A surface made of carboxylates interleaved with aromatic and aliphatic side chains poses a problem for any binder: the charges need partners if they are to give up their water, while the nonpolar groups beside them need a close fit. Such a site, almost entirely helical, was presented by an archaeal NIF system FeS cluster assembly NifU C-terminal domain-containing protein from Thermoprotei. The binder was a nanobody of 125 residues. All structures and binding effects described here were predicted by computation and are not experimental findings.

Target sequence: MRPNNCKASYGDRYEKNRASPNIMDALREKIERAIDIYNRYRAPEAIASLISIDNKKVIIKFKGPFCVGCGISDWIEDFKYVLLEEFGMDTEIMELKEVRNEDSRWIIAIFKLLNP

Starting nanobody, numbered sequentially along the chain rather than by an antibody scheme: QVQLVETGGGLVQTGGSLRLSCKASGRTFGVLAMGWFRQAPGKERDFVAKIAAYSSYTTYADSVKGRFTISRDNASNMVYLLMNNLKPEDTAVYYCAAARLRFSGGRFRYVFDYWGQGTQVTVSS

This is the structural model for those sequences.
């Protein structure tokens, strides 16, 4: 609902505030691209979104339909597969937290980056 | 679906270089992982190199690391294998191959289902 063309009127000033992507920006871009690939093939059965990136940890939320219980580890393993096969990013799953309500299920997954 | 045609094979001396090319036809090149495999006489087909579908990430067999470089040009639907410092054990038929990401049985997999006819590379001693 919010057309933000008024932000485009500040274009001349944006040049001074943006440098080339740093290591964290490049890592975030890879993660977000991996999420796009994942969601292209897994949605709507599982939908990944980025929560945070912190100190070689990546926290991803996986949301799926209520009552889809089997295959949650496959949701996580498929994301690892995309990270590894498309971007060479090897990871270890450090923690999975399942959150469930009547209409949906979330998994919060914490990945440790092994060799970025 | 996807047709792959290799070119660039030939006879080369030990220590020489050769560049293989693979033209892919079809509308789906941008979603294909691409690879090169080779088969020496009397041996099974071996992995050589692959390049990811959605990035520039590459993987090589240990026997060719540092000598071979795979690359792709999505605008022309081309895949290349630059082979440097060639050795007699590199003699083989080289195949271009393609894999689409599949979601089957609840898992993602790249499976190389599409293959070219192959091009002969012979490295003389």
């Amino acid at each position: 609902m919010r057309p933000n063309n008024c932000k485009a009127s500040y274009g001349d000033r944006y040049e001074k505030n943006r440098a080339s992507p740093n290591i964290m920006d490049a890592l975030r871009e890879k993660i977000e691209r991996a999420i796009d690939i994942y969601n292209r093939y897994r949605a709507p059965e599982a939908i990944a979104s980025l929560i945070s990136i912190d100190n070689k940890k990546v926290i991803i939320k996986f949301k799926g339909p209520f009552c889809v219980g089997c295959g949650i580890s496959d949701w996580i393993e498929d994301f690892k597969y995309v990270l590894l096969e498309e971007f060479g990013m090897d990871t270890e799953i450090m923690e999975l937290k399942e959150v469930r309500n009547e209409d949906s299920r979330w998994i919060i997954a914490i990945f440790k980056l092994l060799n970025p | 679906q996807v047709q792959l045609v290799e070119t660039g094979g030939g006879l080369v001396q030990t220590g020489g270089s050769l560049r293989l090319s693979c033209k892919a036809s079809g509308r789906t090149f941008g979603v294909l992982a691409m690879g090169w495999f080779r088969q020496a006489p009397g041996k099974e087909r071996d992995f050589v190199a692959k390049i990811a579908a959605y990035s520039s990430y590459t993987t090589y067999a240990d026997s060719v690391k540092g000598r071979f470089t795979i690359s792709r040009d999505n605008a022309s639907n081309m895949v290349y294998l630059l082979m440097n410092n060639l050795k007699p054990e590199d003699t083989a038929v080289y195949y271009c191959a393609a894999a689409r990401l599949r979601f089957s049985g609840g898992r993602f997999r790249y499976v190389f289902d599409y293959w070219g006819q192959g091009t002969q590379v012979t490295v003389s001693s």

The nanobody began by engaging the site with two loops. In CDR2, K50 formed a salt bridge with target E85, while A52, A53, Y54, S55 and Y57 gathered around target E86. In CDR3, L101, F103, F108 and Y110 covered a patch that included target Y41, R42 and Y81, and R107 paired with target D74 and D78.

Once G106H was introduced into CDR3, the nanobody was predicted to bind neither more tightly nor more weakly. The glycine had only grazed target R42, D74 and D78, and the histidine likewise just brushed the two aspartates. The position apparently had room for a ring but offered it little to hold. The starting sequence remained the best design so far.

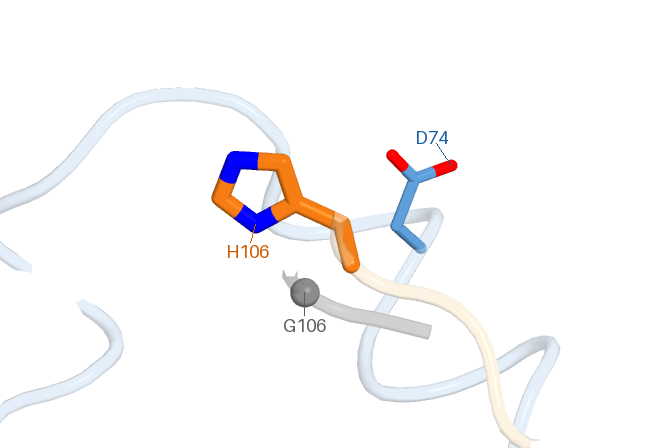
G106H is shown near target D74, with the old side chain in gray, the new one in orange and target residues in blue, as in all the close-ups. Only one of the repeated predictions is pictured each time, with dashes for its possible hydrogen bonds; a bond that most other predictions lack is treated as absent in the text.

For the Y110I mutant, the predicted result was a large loss of binding relative to the best design so far. Binder Y110 had lain against target Y81, E85 and E86, hydrogen bonding to E86 and making a backbone hydrogen bond with Y81. The mutant could not be placed reliably on the target. Isoleucine has no hydroxyl, so a plausible cost was the loss of a partner for the E86 carboxylate.

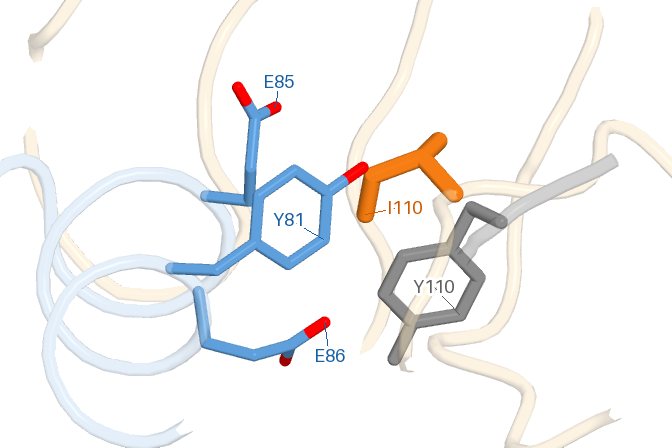
Y110I is shown with target Y81, E85 and E86.

Y110D left the nanobody a much weaker binder in the prediction, again without a dependable binding geometry. Besides removing the ring and its hydroxyl, this mutation would have set a negative charge beside target E85 and E86, where repulsion was likely. Tyrosine was retained.

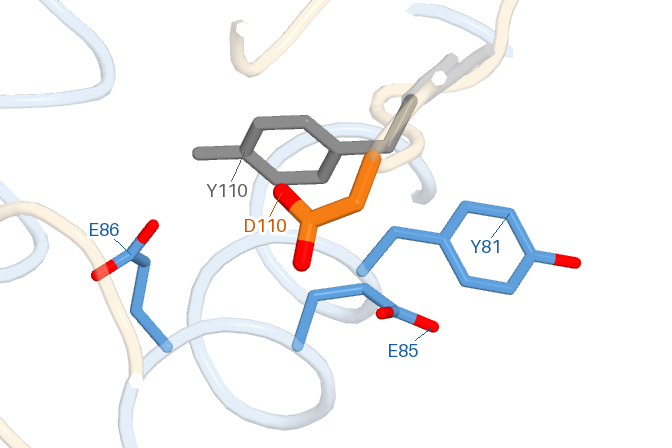
Y110D is shown with target Y81, E85 and E86.

With F103W and G106R introduced together, computed binding became neither tighter nor weaker. Binder W103 rested on target R42 as the phenylalanine had, R106 formed a salt bridge with target D74, and binder Y54 gained packing against target Y41. An exposed ion pair often barely repays the cost of desolvating its charges, although here the two mutations might also have offset each other. Neither was kept.

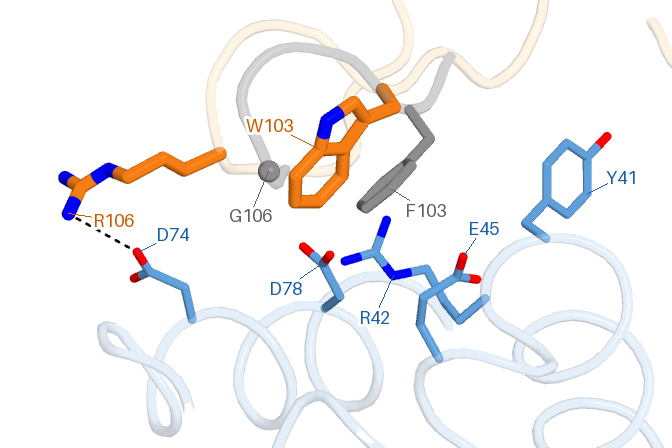
F103W and G106R are shown with target Y41, R42, E45, D74 and D78.

The L101T mutant was predicted to suffer a large loss of binding. Binder L101 had packed against the rings of target Y41 and Y81, whereas the threonine mutant yielded no trustworthy complex. A short, partly polar side chain probably could not fill the space by these tyrosines, and leucine stayed.

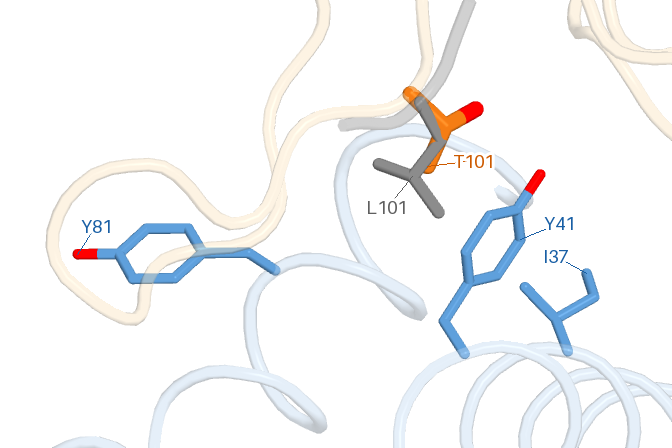
L101T is shown with target I37, Y41 and Y81.

Y57K, in CDR2, left the nanobody a far weaker predicted binder, with no well-defined position on the target. Binder Y57 had covered target E86, F87 and G88, where the helix gives way to a loop. A positive charge might seem suited to the nearby glutamates, but flexible lysine was evidently a poor substitute for a flat ring.

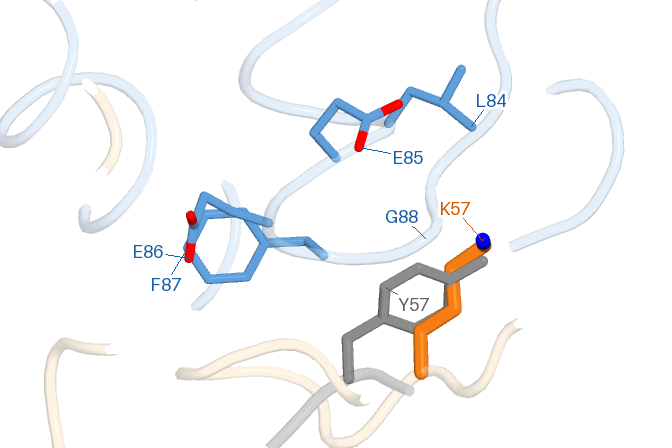
Y57K is shown with the target stretch from L84 to G88.

Once Y54F was introduced, the nanobody was expected to bind about as well as before. Removing the hydroxyl cost binder residue 54 its hydrogen bond to target Y41, but its packing on target I37 and E86 and its backbone hydrogen bonds with target R33 and E86 survived. Binder R107 also stopped packing on target D74. The hydroxyl seemed dispensable in this setting, but its removal brought no advantage and was not adopted.

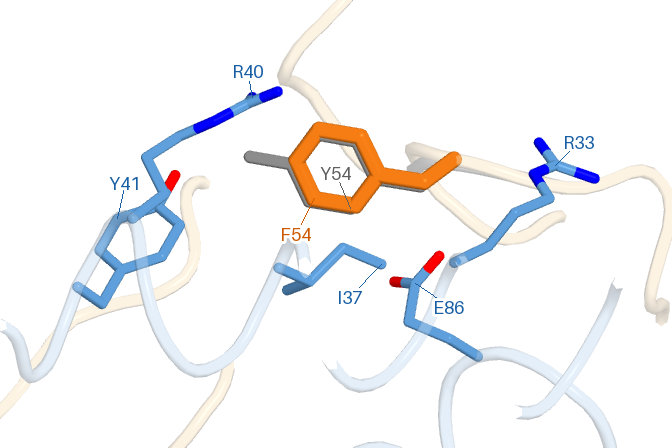
Y54F is shown with target R33, I37, R40, Y41 and E86.

For the G30R mutant in CDR1, the computed result was parity with the best design so far. Neither glycine nor arginine touched the target consistently, yet CDR2 shifted. Binder Y54 gave up its backbone hydrogen bonds and its packing on target I37, gaining a different hydrogen bond to target R33 and contact with F87, while binder Y57 reached target L84. These exchanges apparently balanced, and glycine was retained.

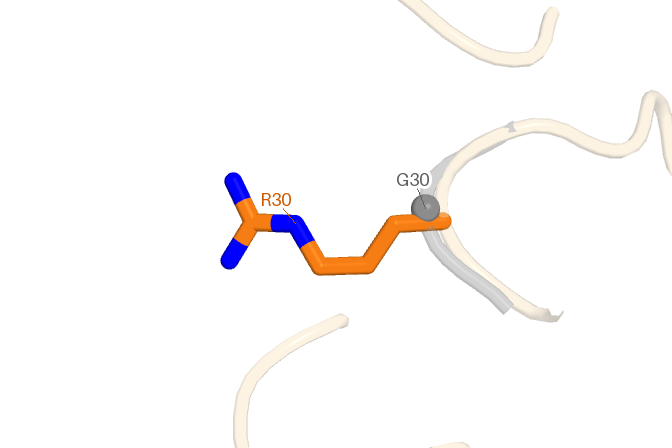
G30R is shown with the old binder laid onto the new pose and no target residue close enough to draw.

Y57L left the nanobody a much poorer binder by prediction, and its placement on the target was uncertain. Leucine preserved nonpolar character, but it is branched and shorter than tyrosine. Hydrophobicity alone thus seemed insufficient to replace the ring lying over target E86, F87 and G88.

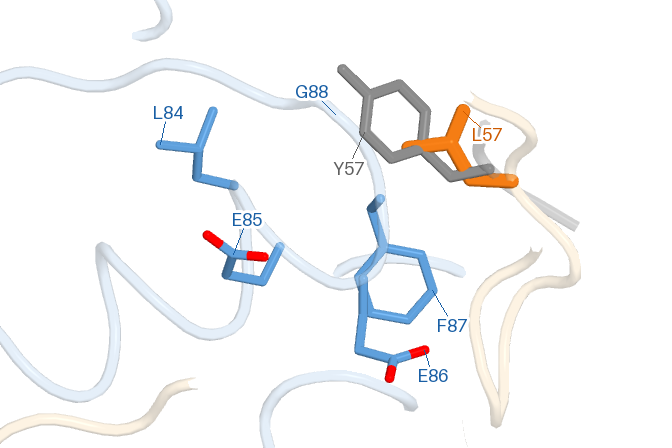
Y57L is shown with target L84, E85, E86, F87 and G88.

With S55D in place, the nanobody became a weaker predicted binder, and no reliable complex emerged. Binder S55 had hydrogen bonded to the backbone of target E86 and nestled against F87. Serine can donate a hydrogen bond to a carbonyl, whereas ionized aspartate cannot, and the added charge near E86 probably compounded the loss. The starting sequence was still the best design so far.

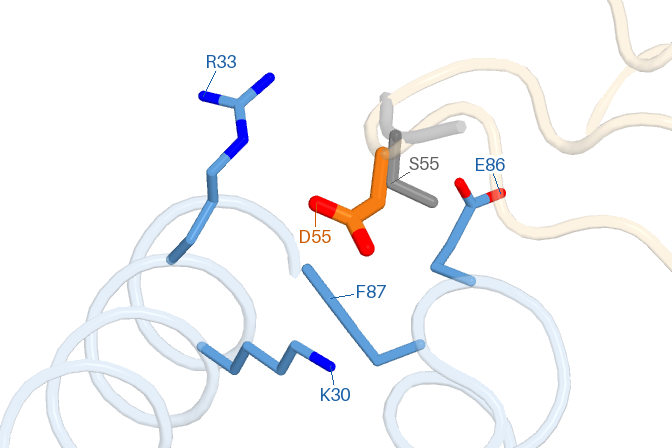
S55D is shown with target K30, R33, E86 and F87.

When L101Y and Y110I were examined together, the result was a predicted gain in binding. Binder Y101 kept the leucine's contacts with target Y41 and Y81, and also packed against and hydrogen bonded to target E86. Binder I110 kept the backbone hydrogen bond with Y81 and the contact with E85, but no longer reached E86. Elsewhere, binder Y54 gained packing on target Y41, binder R107 lost its salt bridge to target D78 and its packing on D74, and binder F108 lost contact with target Y38.

Since Y110I alone had been so costly, L101Y evidently compensated for it, probably by supplying the aromatic ring and hydroxyl for target E86 from a new position. L101Y was not tested alone, so whether the isoleucine itself helped was unresolved. The double mutant became the best design so far.

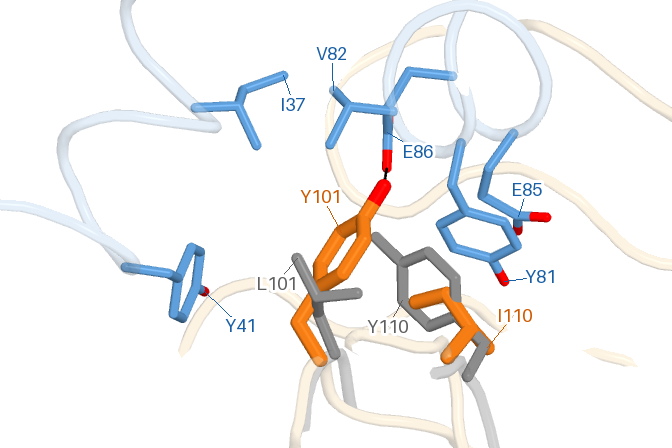
L101Y and Y110I are shown with target I37, Y41, Y81, V82, E85 and E86.

F108L, added to that design, left the nanobody a stronger predicted binder. Leucine retained the packing on target Y41 and D78 and the backbone hydrogen bond with D78, but gave up the phenylalanine's contacts with target R42 and V82. Binder R107 regained its packing on target D74. The contacts did not readily explain the gain, though a smaller side chain may have let the loop settle more comfortably. The mutation was carried forward.

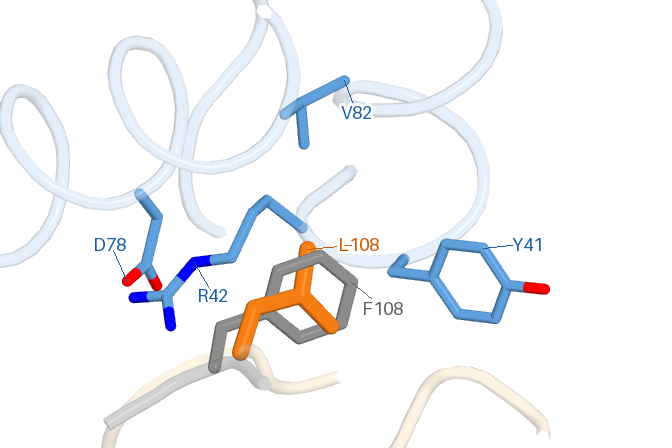
F108L is shown with target Y41, R42, D78 and V82.

Once Y101W was introduced, predicted binding was neither tighter nor weaker. Binder Y101 by then lay against target I37, Y41, Y81 and E86. Tryptophan kept all of these, added V82 and E85, and still hydrogen bonded to E86, presumably through its indole NH. Binder A53, F103 and L108 gained contacts, but binder S55 lost its hydrogen bond to target E86, and binder I110 lost its hold on target Y81 and E85. The larger ring seemed to gain ground at its neighbors' expense, and tyrosine stayed.

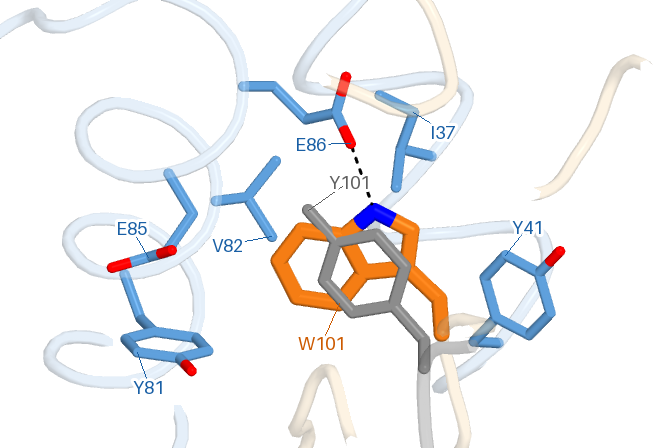
Y101W is shown with target I37, Y41, Y81, V82, E85 and E86.

For the Y101S mutant, the computed result was a large loss against the best design so far, with no credible binding geometry. Serine retained a hydroxyl, but on a side chain probably too short to reach target E86 or to cover I37, Y41 and Y81.

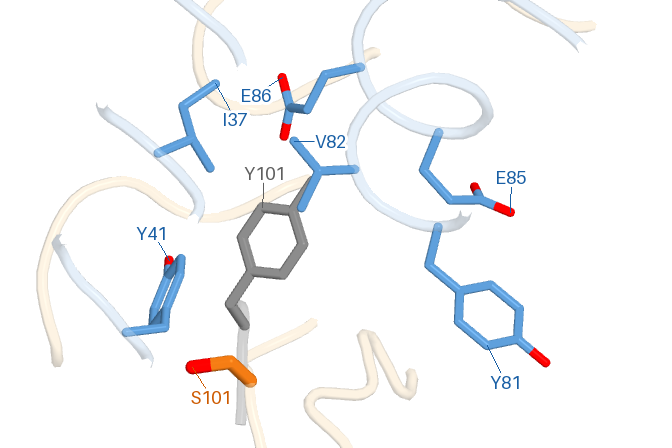
Y101S is shown with target I37, Y41, Y81, V82, E85 and E86.

F103I left the nanobody a tighter binder in the prediction. Like phenylalanine, binder I103 packed on target R42, and binder L108 now regained contact with that arginine. The compact isoleucine may have let both aliphatic side chains fit against the hydrocarbon stem of R42. This mutant became the best design so far.

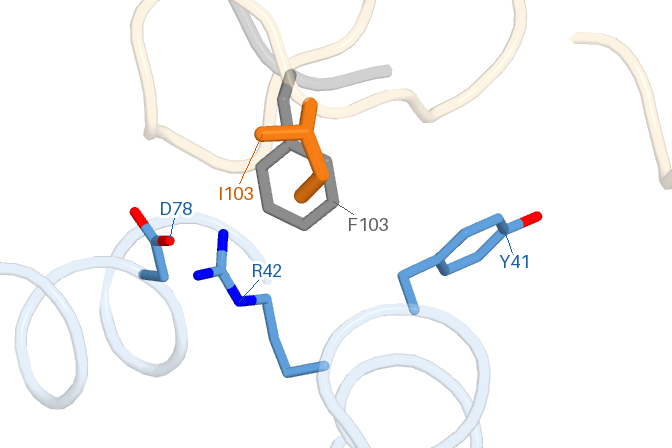
F103I is shown with target Y41, R42 and D78.

With Y101M introduced, the nanobody was expected to bind more weakly. Methionine still reached target I37, Y41 and E86 and added V82, but lost the contact with Y81 and the hydrogen bond to E86. Binder I110 picked up packing on Y81, while binder R109 lost a salt bridge that it had been making with target D78. A long nonpolar chain apparently replaced some of the ring's bulk, but not its polar function. Tyrosine was retained.

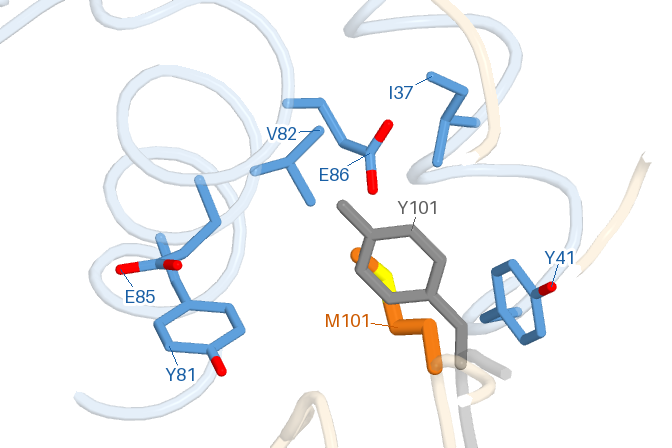
Y101M is shown with target I37, Y41, Y81, V82, E85 and E86.

The Y57G mutant showed a predicted loss of binding relative to the best design so far. With no side chain, binder residue 57 made no lasting contact, leaving the ring's place over target E86, F87 and G88 vacant. The penalty was milder than with lysine or leucine, but those had been tested in the starting design, so the sizes were not directly comparable.

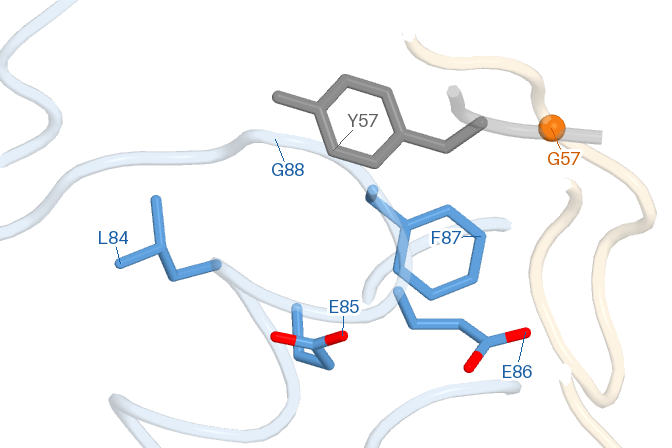
Y57G is shown with the target stretch from L84 to G88.

Y54F and Y101I together left the nanobody a far weaker predicted binder. Binder F54 kept its backbone hydrogen bonds, but lost the tyrosine's hydrogen bonds to target R40 and Y41 and its packing on Y41. Binder I101 touched only target Y41 and E86, without a hydrogen bond. Binder R109 let go of target D78 and Y81, which binder R107 and I110, respectively, now packed against. The earlier tolerance of Y54F suggested that Y101I was the main cause, but the background had changed and the effects could not be separated. Neither mutation was kept.

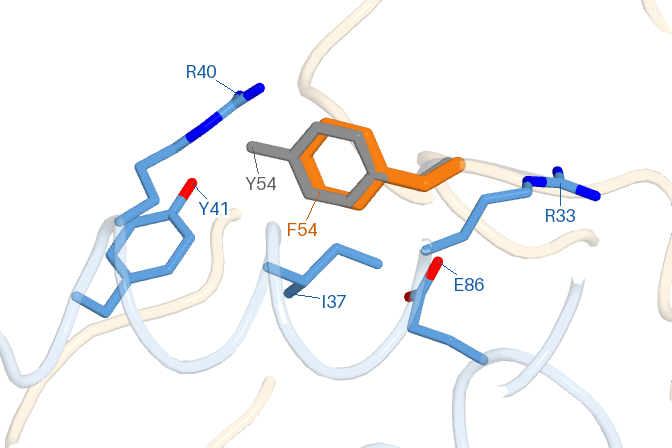
Y54F is shown with target R33, I37, R40, Y41 and E86.

The best design overall carried L101Y, F103I, F108L and Y110I, all in CDR3. It was predicted to bind far better than the starting nanobody, with a confidently modelled interface.

Final sequence: QVQLVETGGGLVQTGGSLRLSCKASGRTFGVLAMGWFRQAPGKERDFVAKIAAYSSYTTYADSVKGRFTISRDNASNMVYLLMNNLKPEDTAVYYCAAARYRISGGRLRIVFDYWGQGTQVTVSS

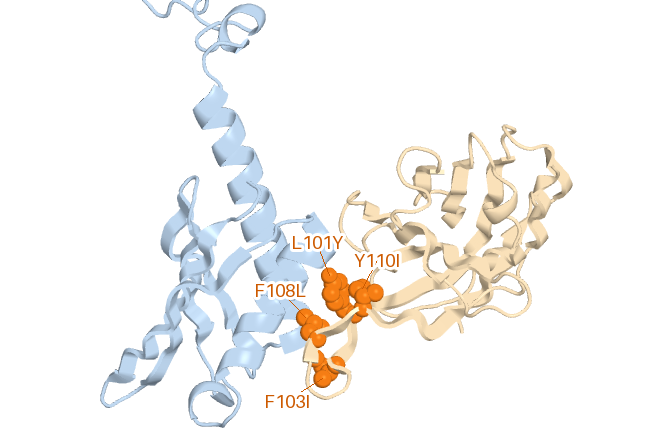
The whole final complex is shown with the target in pale blue, the binder in pale orange and the side chains that differ from the start as orange spheres.

The predictions favored a binder organized around target E86 and the neighboring I37, Y41 and Y81. They called for an aromatic hydrogen bond donor within reach of E86, supplied by tyrosine at binder position 110 or by tyrosine or tryptophan at 101. In CDR2 they favored tyrosine at 57 over the end of the helix, serine at 55 against the target backbone, and a ring at 54, whose hydroxyl was dispensable at least in the starting design. Near target R42, compact aliphatic residues at binder positions 103 and 108 were preferred to phenylalanine.

Binder K50, R107 and R109 paired with target E85, D74 and D78 in the final model, although their importance was not tested, and arginine at 30, or at 106 alongside F103W, added no predicted benefit. The changes to avoid were aspartate at 55 or 110, loss of the ring at 57, small or purely aliphatic replacements at 101, and removal of Y110 without another side chain to take over its hold on target E86.